# Designing a minibinder against an allene oxide cyclase barrel-like protein

The target is an allene oxide cyclase barrel-like domain-containing protein from the Terrabacteria group.

Target sequence: MPSAVENPERQRSGQSTVVVVDYDRRVVSPADDSGISLVSTVLTEEFTGSLAGNGVADHVRVVRRDGTDTFTGIERFDGALDGRPGSFVLTAQGYTTARGVVHGRWEVVPGSATGELVGLRGHGVFTFIPECEDAGNAAANDVAERGAAADTLTYWYEAVD

Starting binder, 80 residues: DENEELKQIIESTLETLELLVKKVDDEEAEEIVEAMVEEFEEALEEAEDDELEELLEELDDEVEEVMEMLEEMKRRRRRR

The predicted pose of the binder on its target:
Amino acid sequence: MPSAVENPERQRSGQSTVVVVDYDRRVVSPADDSGISLVSTVLTEEFTGSLAGNGVADHVRVVRRDGTDTFTGIERFDGALDGRPGSFVLTAQGYTTARGVVHGRWEVVPGSATGELVGLRGHGVFTFIPECEDAGNAAANDVAERGAAADTLTYWYEAVD
Amino acid sequence: DENEELKQIIESTLETLELLVKKVDDEEAEEIVEAMVEEFEEALEEAEDDELEELLEELDDEVEEVMEMLEEMKRRRRRR
């Protein structure tokens, strides 16, 4: 009998370059005596590589007086993963160093994938390195050229229902 | 696994740094970063699990130095 169920435990690896093409920062609560502010950032991202397509992310951040932060967020990706078209949702957590380097991790929300990605599971890590100390200065509209970002991922497909 | 994630973060940081320096298109800067990346890759292979957090902190410090180098190069190009 030909298998109607694919082997569900084959893990695959991937790598993508990420460019932020739109960015909207909103102060949810300005700093009080603790020096901590609460910030929301909405990002539109362009992926090239294993993930090829676009993402829209919303992150909420706890920002300290020294400029470090921790954040959590959500993102919907729409495009292709290693040539398979579809979409999925991820949750993310991470932090920003005092110099603006971001380290984060994420996981696919089970059941969120569509198209040829149905059954997708996975997780990854994300790094962003800003180009210069002026990255926090909002004088430039050219957010995409203010640094470099890469994403590495491990993924597999589960058999559905 | 926390240790595996730390290794992945270090590897991702090194790769991102290489991407950043390539955007500048300067051979000297790329050579400096390549040598640094090789040094950290060797250190990562030799590191014990309890050394990974310190290695990432050291890497973040070196990334800061690269960022300062790129800023100086950007200033020189603005002279035009």
């Amino acid at each position: 009998m030909p298998s109607a169920v694919e082997n569900p435990e084959r893990q695959r690896s991937g790598q993508s370059t990420v460019v932020v093409v739109d960015y909207d920062r909103r102060v949810v609560s300005p700093a009080d005596d603790s020096g901590i502010s609460l910030v929301s950032t909405v990002l539109t991202e362009e992926f090239t590589g294993s993930l090829a397509g676009n993402g829209v992310a919303d992150h909420v951040r706890v920002v300290r007086r020294d400029g470090t932060d921790t954040f959590t967020g959500i993102e919907r990706f729409d495009g292709a993963l290693d040539g398979r078209p579809g979409s999925f949702v991820l949750t993310a957590q991470g932090y920003t160093t005092a110099r603006g380097v971001v380290h984060g991790r994420w996981e696919v929300v089970p059941g969120s994938a569509t198209g040829e990605l149905v059954g997708l599971r996975g997780h990854g890590v994300f790094t962003f390195i800003p180009e210069c100390e002026d990255a926090g200065n909002a004088a430039a509209n050219d957010v995409a050229e203010r640094g470099a970002a890469a994403d590495t991922l491990t993924y597999w497909y589960e058999a559905v229902d | 696994d926390e240790n595996e994630e730390l290794k992945q973060i270090i590897e991702s940081t090194l790769e991102t740094l290489e991407l950043l320096v390539k955007k500048v298109d300067d051979e000297e800067a790329e050579e400096i970063v390549e040598a640094m990346v090789e040094e950290f890759e060797e250190a990562l292979e030799e590191a014990e699990d309890d050394e990974l957090e310190e290695l990432l902190e050291e890497l973040d410090d070196e990334v800061e130095e690269v960022m300062e180098m790129l800023e100086e190069m950007k200033r020189r190009r603005r002279r035009r």

The site is a set of target strands carrying H103, R105, V125, T127, I129 and G147 to T152, bordered by loop residues R99 and E131 to D134. The binder meets it with helices 1 and 3. All structures and binding outcomes here are computed, not measured. Each variant is made from the best design so far and compared with it, and every substitution is in the binder.

## The I129 patch and neighbouring loops

Q: Does L17K favour binding or disfavour it?

A: It strongly disfavours it, by prediction. In helix 1, L17 packs on target I129, whereas lysine only grazes it, and binder L20 loses contact with target E131. A charged side chain probably suits this hydrophobic spot poorly.

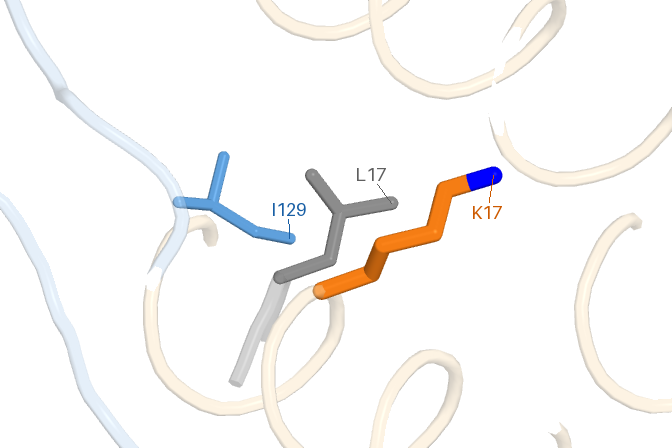
L17K beside target I129, with the old side chain in gray, the new one in orange and target residues in blue. Throughout, dashed lines are the polar contacts of just the one model drawn; some don't hold up in repeat predictions, and the text doesn't count them.

Q: How would you characterise the outcome of E15N with E71W?

A: Predicted binding is essentially unchanged. In helix 1, N15 gives up the hydrogen bond E15 makes to target Q15. In helix 3, W71 removes a negative charge near target D134, packs on target R99, C132 and E133, and hydrogen bonds to the P130 backbone. Other polar contacts come and go, so gains and losses may cancel. Neither substitution is kept.

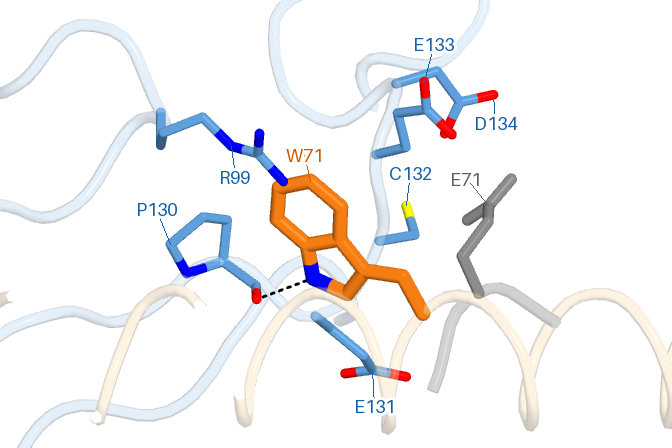
E71W with target R99 and P130 to D134.

Q: Is the M67W variant a stronger or a weaker binder than the best design so far?

A: A weaker one, as modelled. M67 in helix 3 rests on target I129 and P130, while tryptophan lies against E131 and C132 instead. The rigid ring seems unable to fill the hydrophobic spot that flexible methionine reaches.

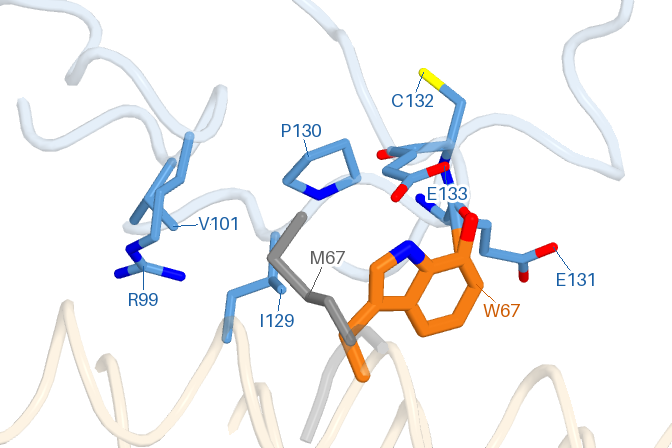
M67W with target R99, V101 and I129 to E133.

Q: Do E68R and L70D together make the binder stick better?

A: No, predicted binding is much worse. In helix 3, R68 loses the salt bridge E68 makes with target R99. L70 has no stable target contact, and its replacement brings a negative charge to the edge of target E131. Binder L20 also comes off target G147. This pair alone cannot show which substitution does the damage.

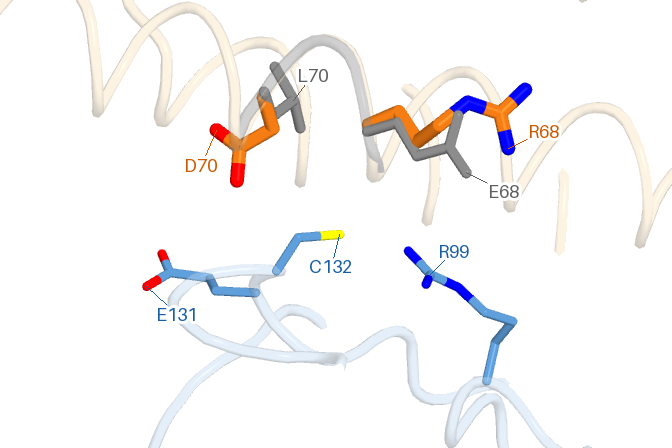
E68R and L70D with target R99, E131 and C132.

Q: What would you expect from E68R alone?

A: Expect roughly unchanged binding. The salt bridge to target R99 gives way to neighbouring positive charges, yet the design tolerates it. That points to L70D, alone or in combination, as the source of the previous loss. The starting design remains the best so far.

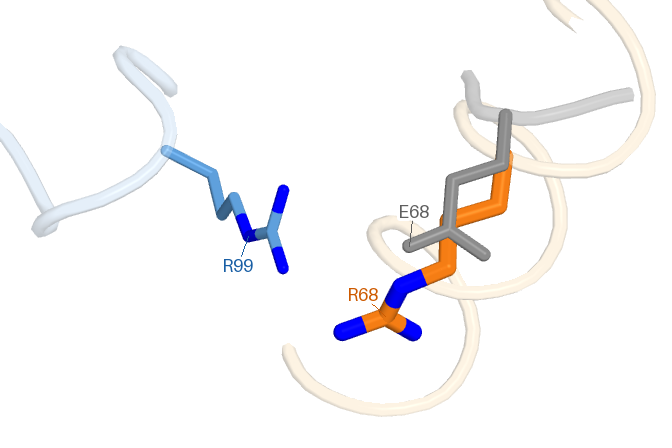
E68R beside target R99.

## Helix 1 and the far end of helix 3

Q: Does E5Q with L19Q favour binding or disfavour it?

A: The pair is predicted to disfavour it. Near the start of helix 1, Q5 still packs on target R105 but lacks the charge for E5's salt bridge. Q19, like L19, only brushes target T17 and A148 to A150. Either the lost charge pair or the lost hydrophobic side chain could be responsible.

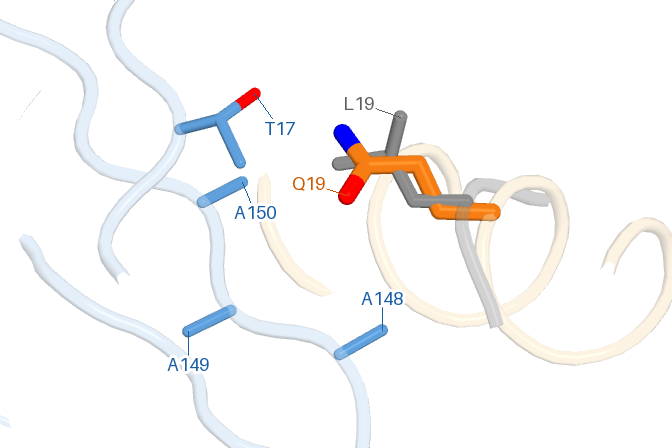
L19Q with target T17, A148, A149 and A150.

Q: How does binding fare with T13N and K23F?

A: It is severely impaired in the prediction. In helix 1, T13 hydrogen bonds to target H103 and packs on H103 and T127, while K23 hydrogen bonds to the target G147 backbone. The variant cannot be placed reliably on the target, so its new contacts are unknown. Asparagine lacks threonine's methyl group and phenylalanine cannot replace lysine's hydrogen bond, but neither can be singled out.

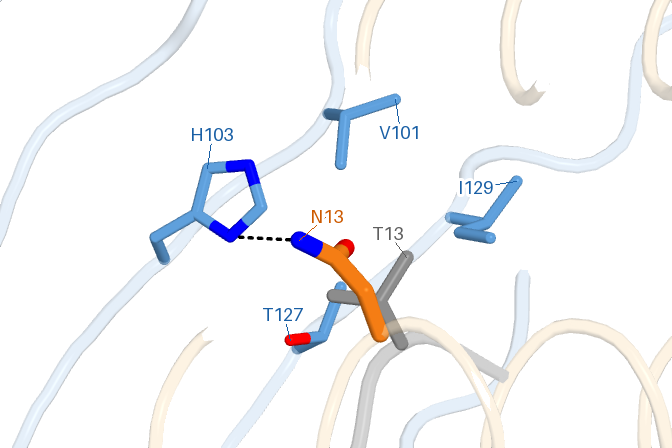
T13N with target V101, H103, T127 and I129.

Q: Does T16Y give a stronger binder or a weaker one?

A: A far weaker one, by prediction. T16, midway along helix 1, sits against target T127, I129, A148 and A149. With tyrosine, no dependable binding arrangement emerges. The likely reason is that the helix lies too close to the strands here to admit an aromatic ring.

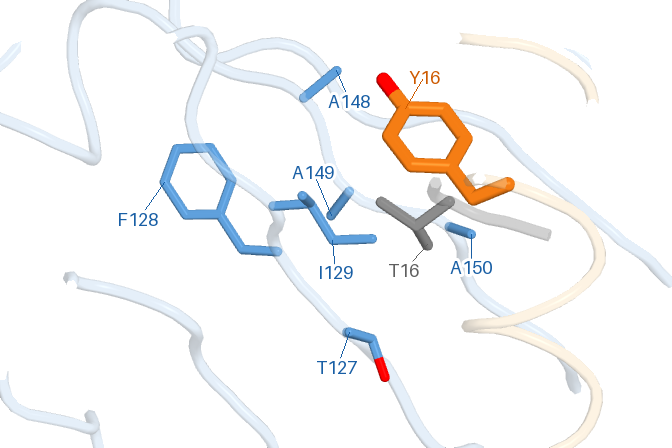
T16Y with target T127 to I129 and A148 to A150.

Q: Does L19V help the binder hold on?

A: No, modelled binding gets worse. L19 lightly touches target T17 and A148 to A150, whereas valine packs on A148. Binder S12 and T16 also gain hydrogen bonds to the target T127 backbone. These contacts do not explain the loss, though valine's lower preference for helices might contribute.

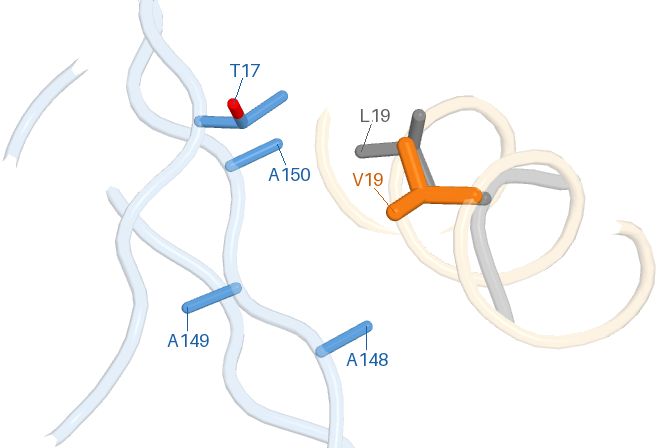
L19V with target T17, A148, A149 and A150.

Q: What would you expect from L70Q?

A: Expect weaker binding. Glutamine makes only slight contact with target E131, where leucine has no lasting contact. Binder S12 and T13 gain hydrogen bonds, but L20 again leaves target G147. Since both variants with a polar residue at 70 share that loss, L70 may support the binder's own helix packing. The starting design still leads.

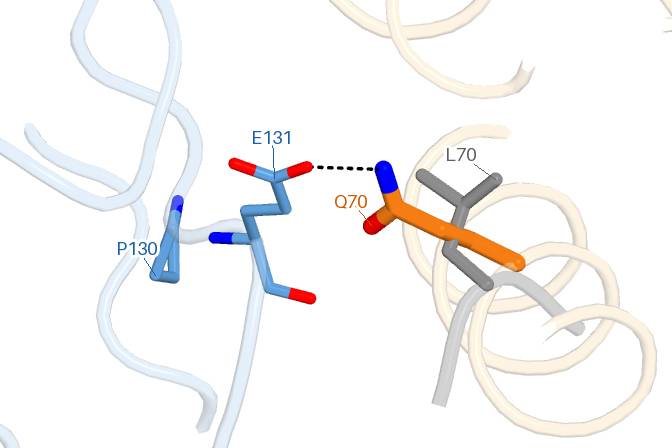
L70Q with target P130 and E131.

## The strands beneath helices 1 and 3

Q: Does E15R with T16A favour binding or disfavour it?

A: It strongly favours it, by prediction. R15 exchanges glutamate's hydrogen bond to target Q15 for packing on Q15 and A150. A16 keeps threonine's contacts with target T127 and I129 but drops those with A148 and A149. Binder S12 moves its hydrogen bond from target T127 to T152, and L19 now packs on target T17.

A smaller residue at 16 may let the helix settle while the long arginine reaches along the surface, although their contributions are not separated. Both are carried forward in the new best design so far.

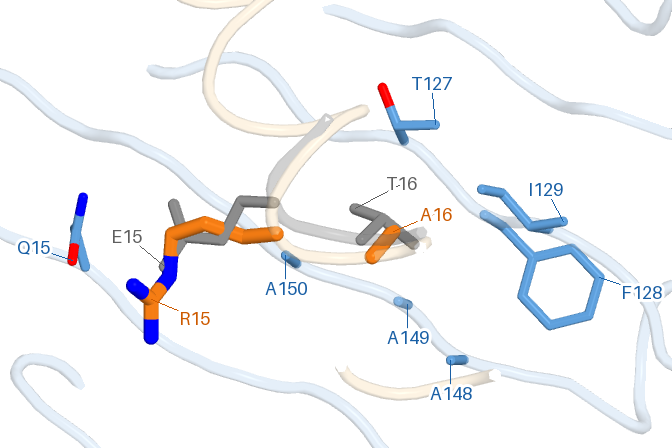
T16A and E15R with target Q15, T127 to I129 and A148 to A150.

Q: How would you describe the outcome of A16V?

A: Predicted binding is impaired. Valine keeps alanine's contacts and adds target A148 to A150. However, binder S12 switches back from target T152 to T127, L19 leaves target T17, and M67 leaves target R99. Valine is about the size of threonine and seems to undo the new seating, which fits the tight space suggested by T16Y. A16 stays.

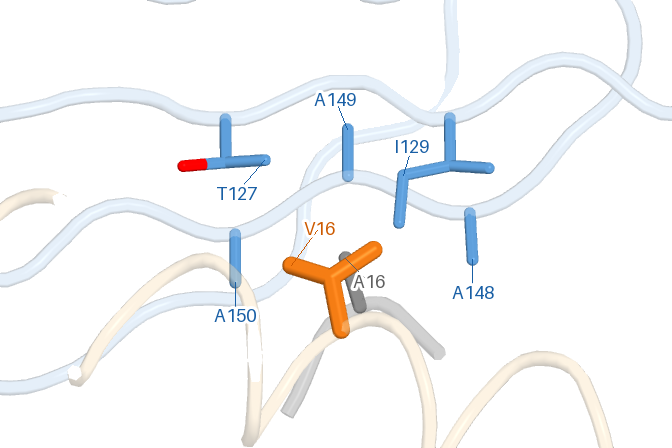
A16V with target T127, I129 and A148 to A150.

Q: Do L56M and E64Y together give a stronger binder or a weaker one?

A: Neither; the variant is predicted to bind about equally. In helix 3, L56 skims target Y95 and H103, and methionine skims only H103. Y64 packs on target R99, as E64 does, while binder M67 loses its R99 contact. The aromatic ring appears to add little, and the pair is not kept.

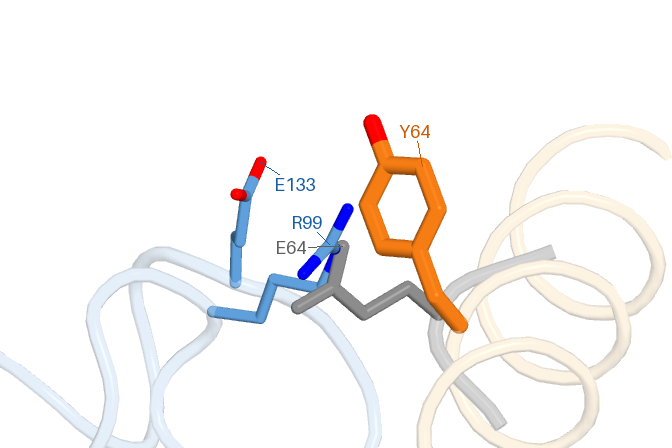
E64Y with target R99 and E133.

Q: Does L56M on its own make the binder stick better?

A: No, computed binding stays roughly where it was. Methionine again only grazes target H103, probably too peripheral a contact to matter. Binder S12 gains packing on target F126, and M67 on target V101, without clear benefit. L56 stays, and the two variants together suggest that E64Y is also close to neutral.

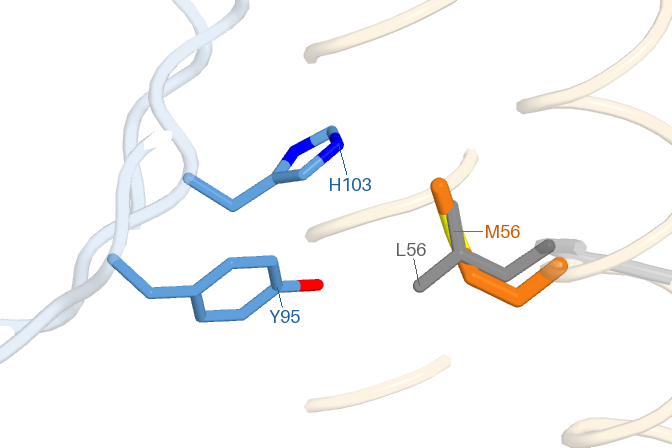
L56M with target Y95 and H103.

Q: What would you expect from S12T?

A: Expect stronger binding. In helix 1, S12 hydrogen bonds to both the side chain and the backbone of target T152. Threonine loses the backbone bond, keeps the other, and packs on target F126, A150 and D151. Its extra methyl group plausibly fills a small gap while the hydroxyl remains useful. S12T is carried forward.

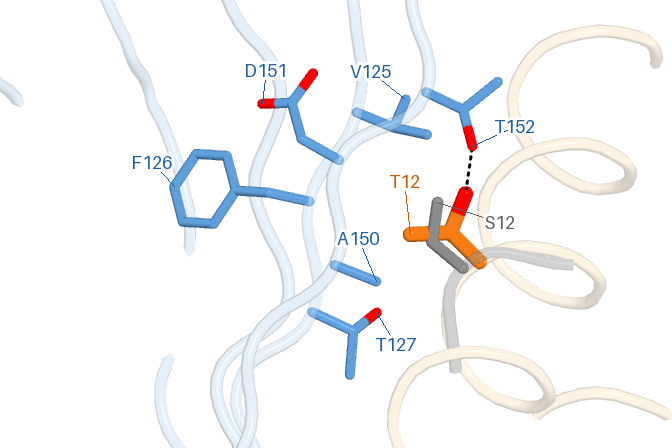
S12T with target V125 to T127 and A150 to T152.

## What this target wants from a binder

The best design overall combines S12T, E15R and T16A. It is predicted to bind far better than the starting design, with a confidently modelled interface.

Final sequence: DENEELKQIIETTLRALELLVKKVDDEEAEEIVEAMVEEFEEALEEAEDDELEELLEELDDEVEEVMEMLEEMKRRRRRR

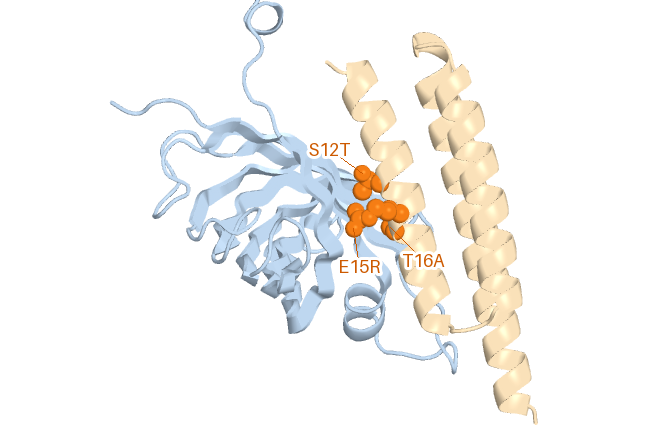
The final complex, with the target in pale blue, the binder in pale orange and the side chains that differ from the start as orange spheres.

The predictions favour a helix 1 that lies close against the strands. Binder position 16 does best with a small side chain, alanine, and position 12 with threonine, which both packs and hydrogen bonds. Arginine at 15, tested only alongside A16, packs on target Q15 and A150 and, in the final design, hydrogen bonds to T17 and the S16 backbone.

Target I129 is the hydrophobic centre, covered by binder A16, L17, L20, V63 and M67. Around it, binder T13 and D60 hydrogen bond to target H103, E5 pairs with target R105, and K23 reaches target E131 and the G147 backbone, though none of these polar contacts is tested alone. Binder positions 56, 64 and 68 tolerate the substitutions tried.

The predictions argue against lysine at binder position 17, valine or tyrosine at 16, tryptophan at 67, valine at 19 and polar residues at 70. They also disfavour the pairs T13N with K23F and E5Q with L19Q. Added contacts do not reliably help here, and what seems to matter more is that each side chain fits without disturbing how the helices sit.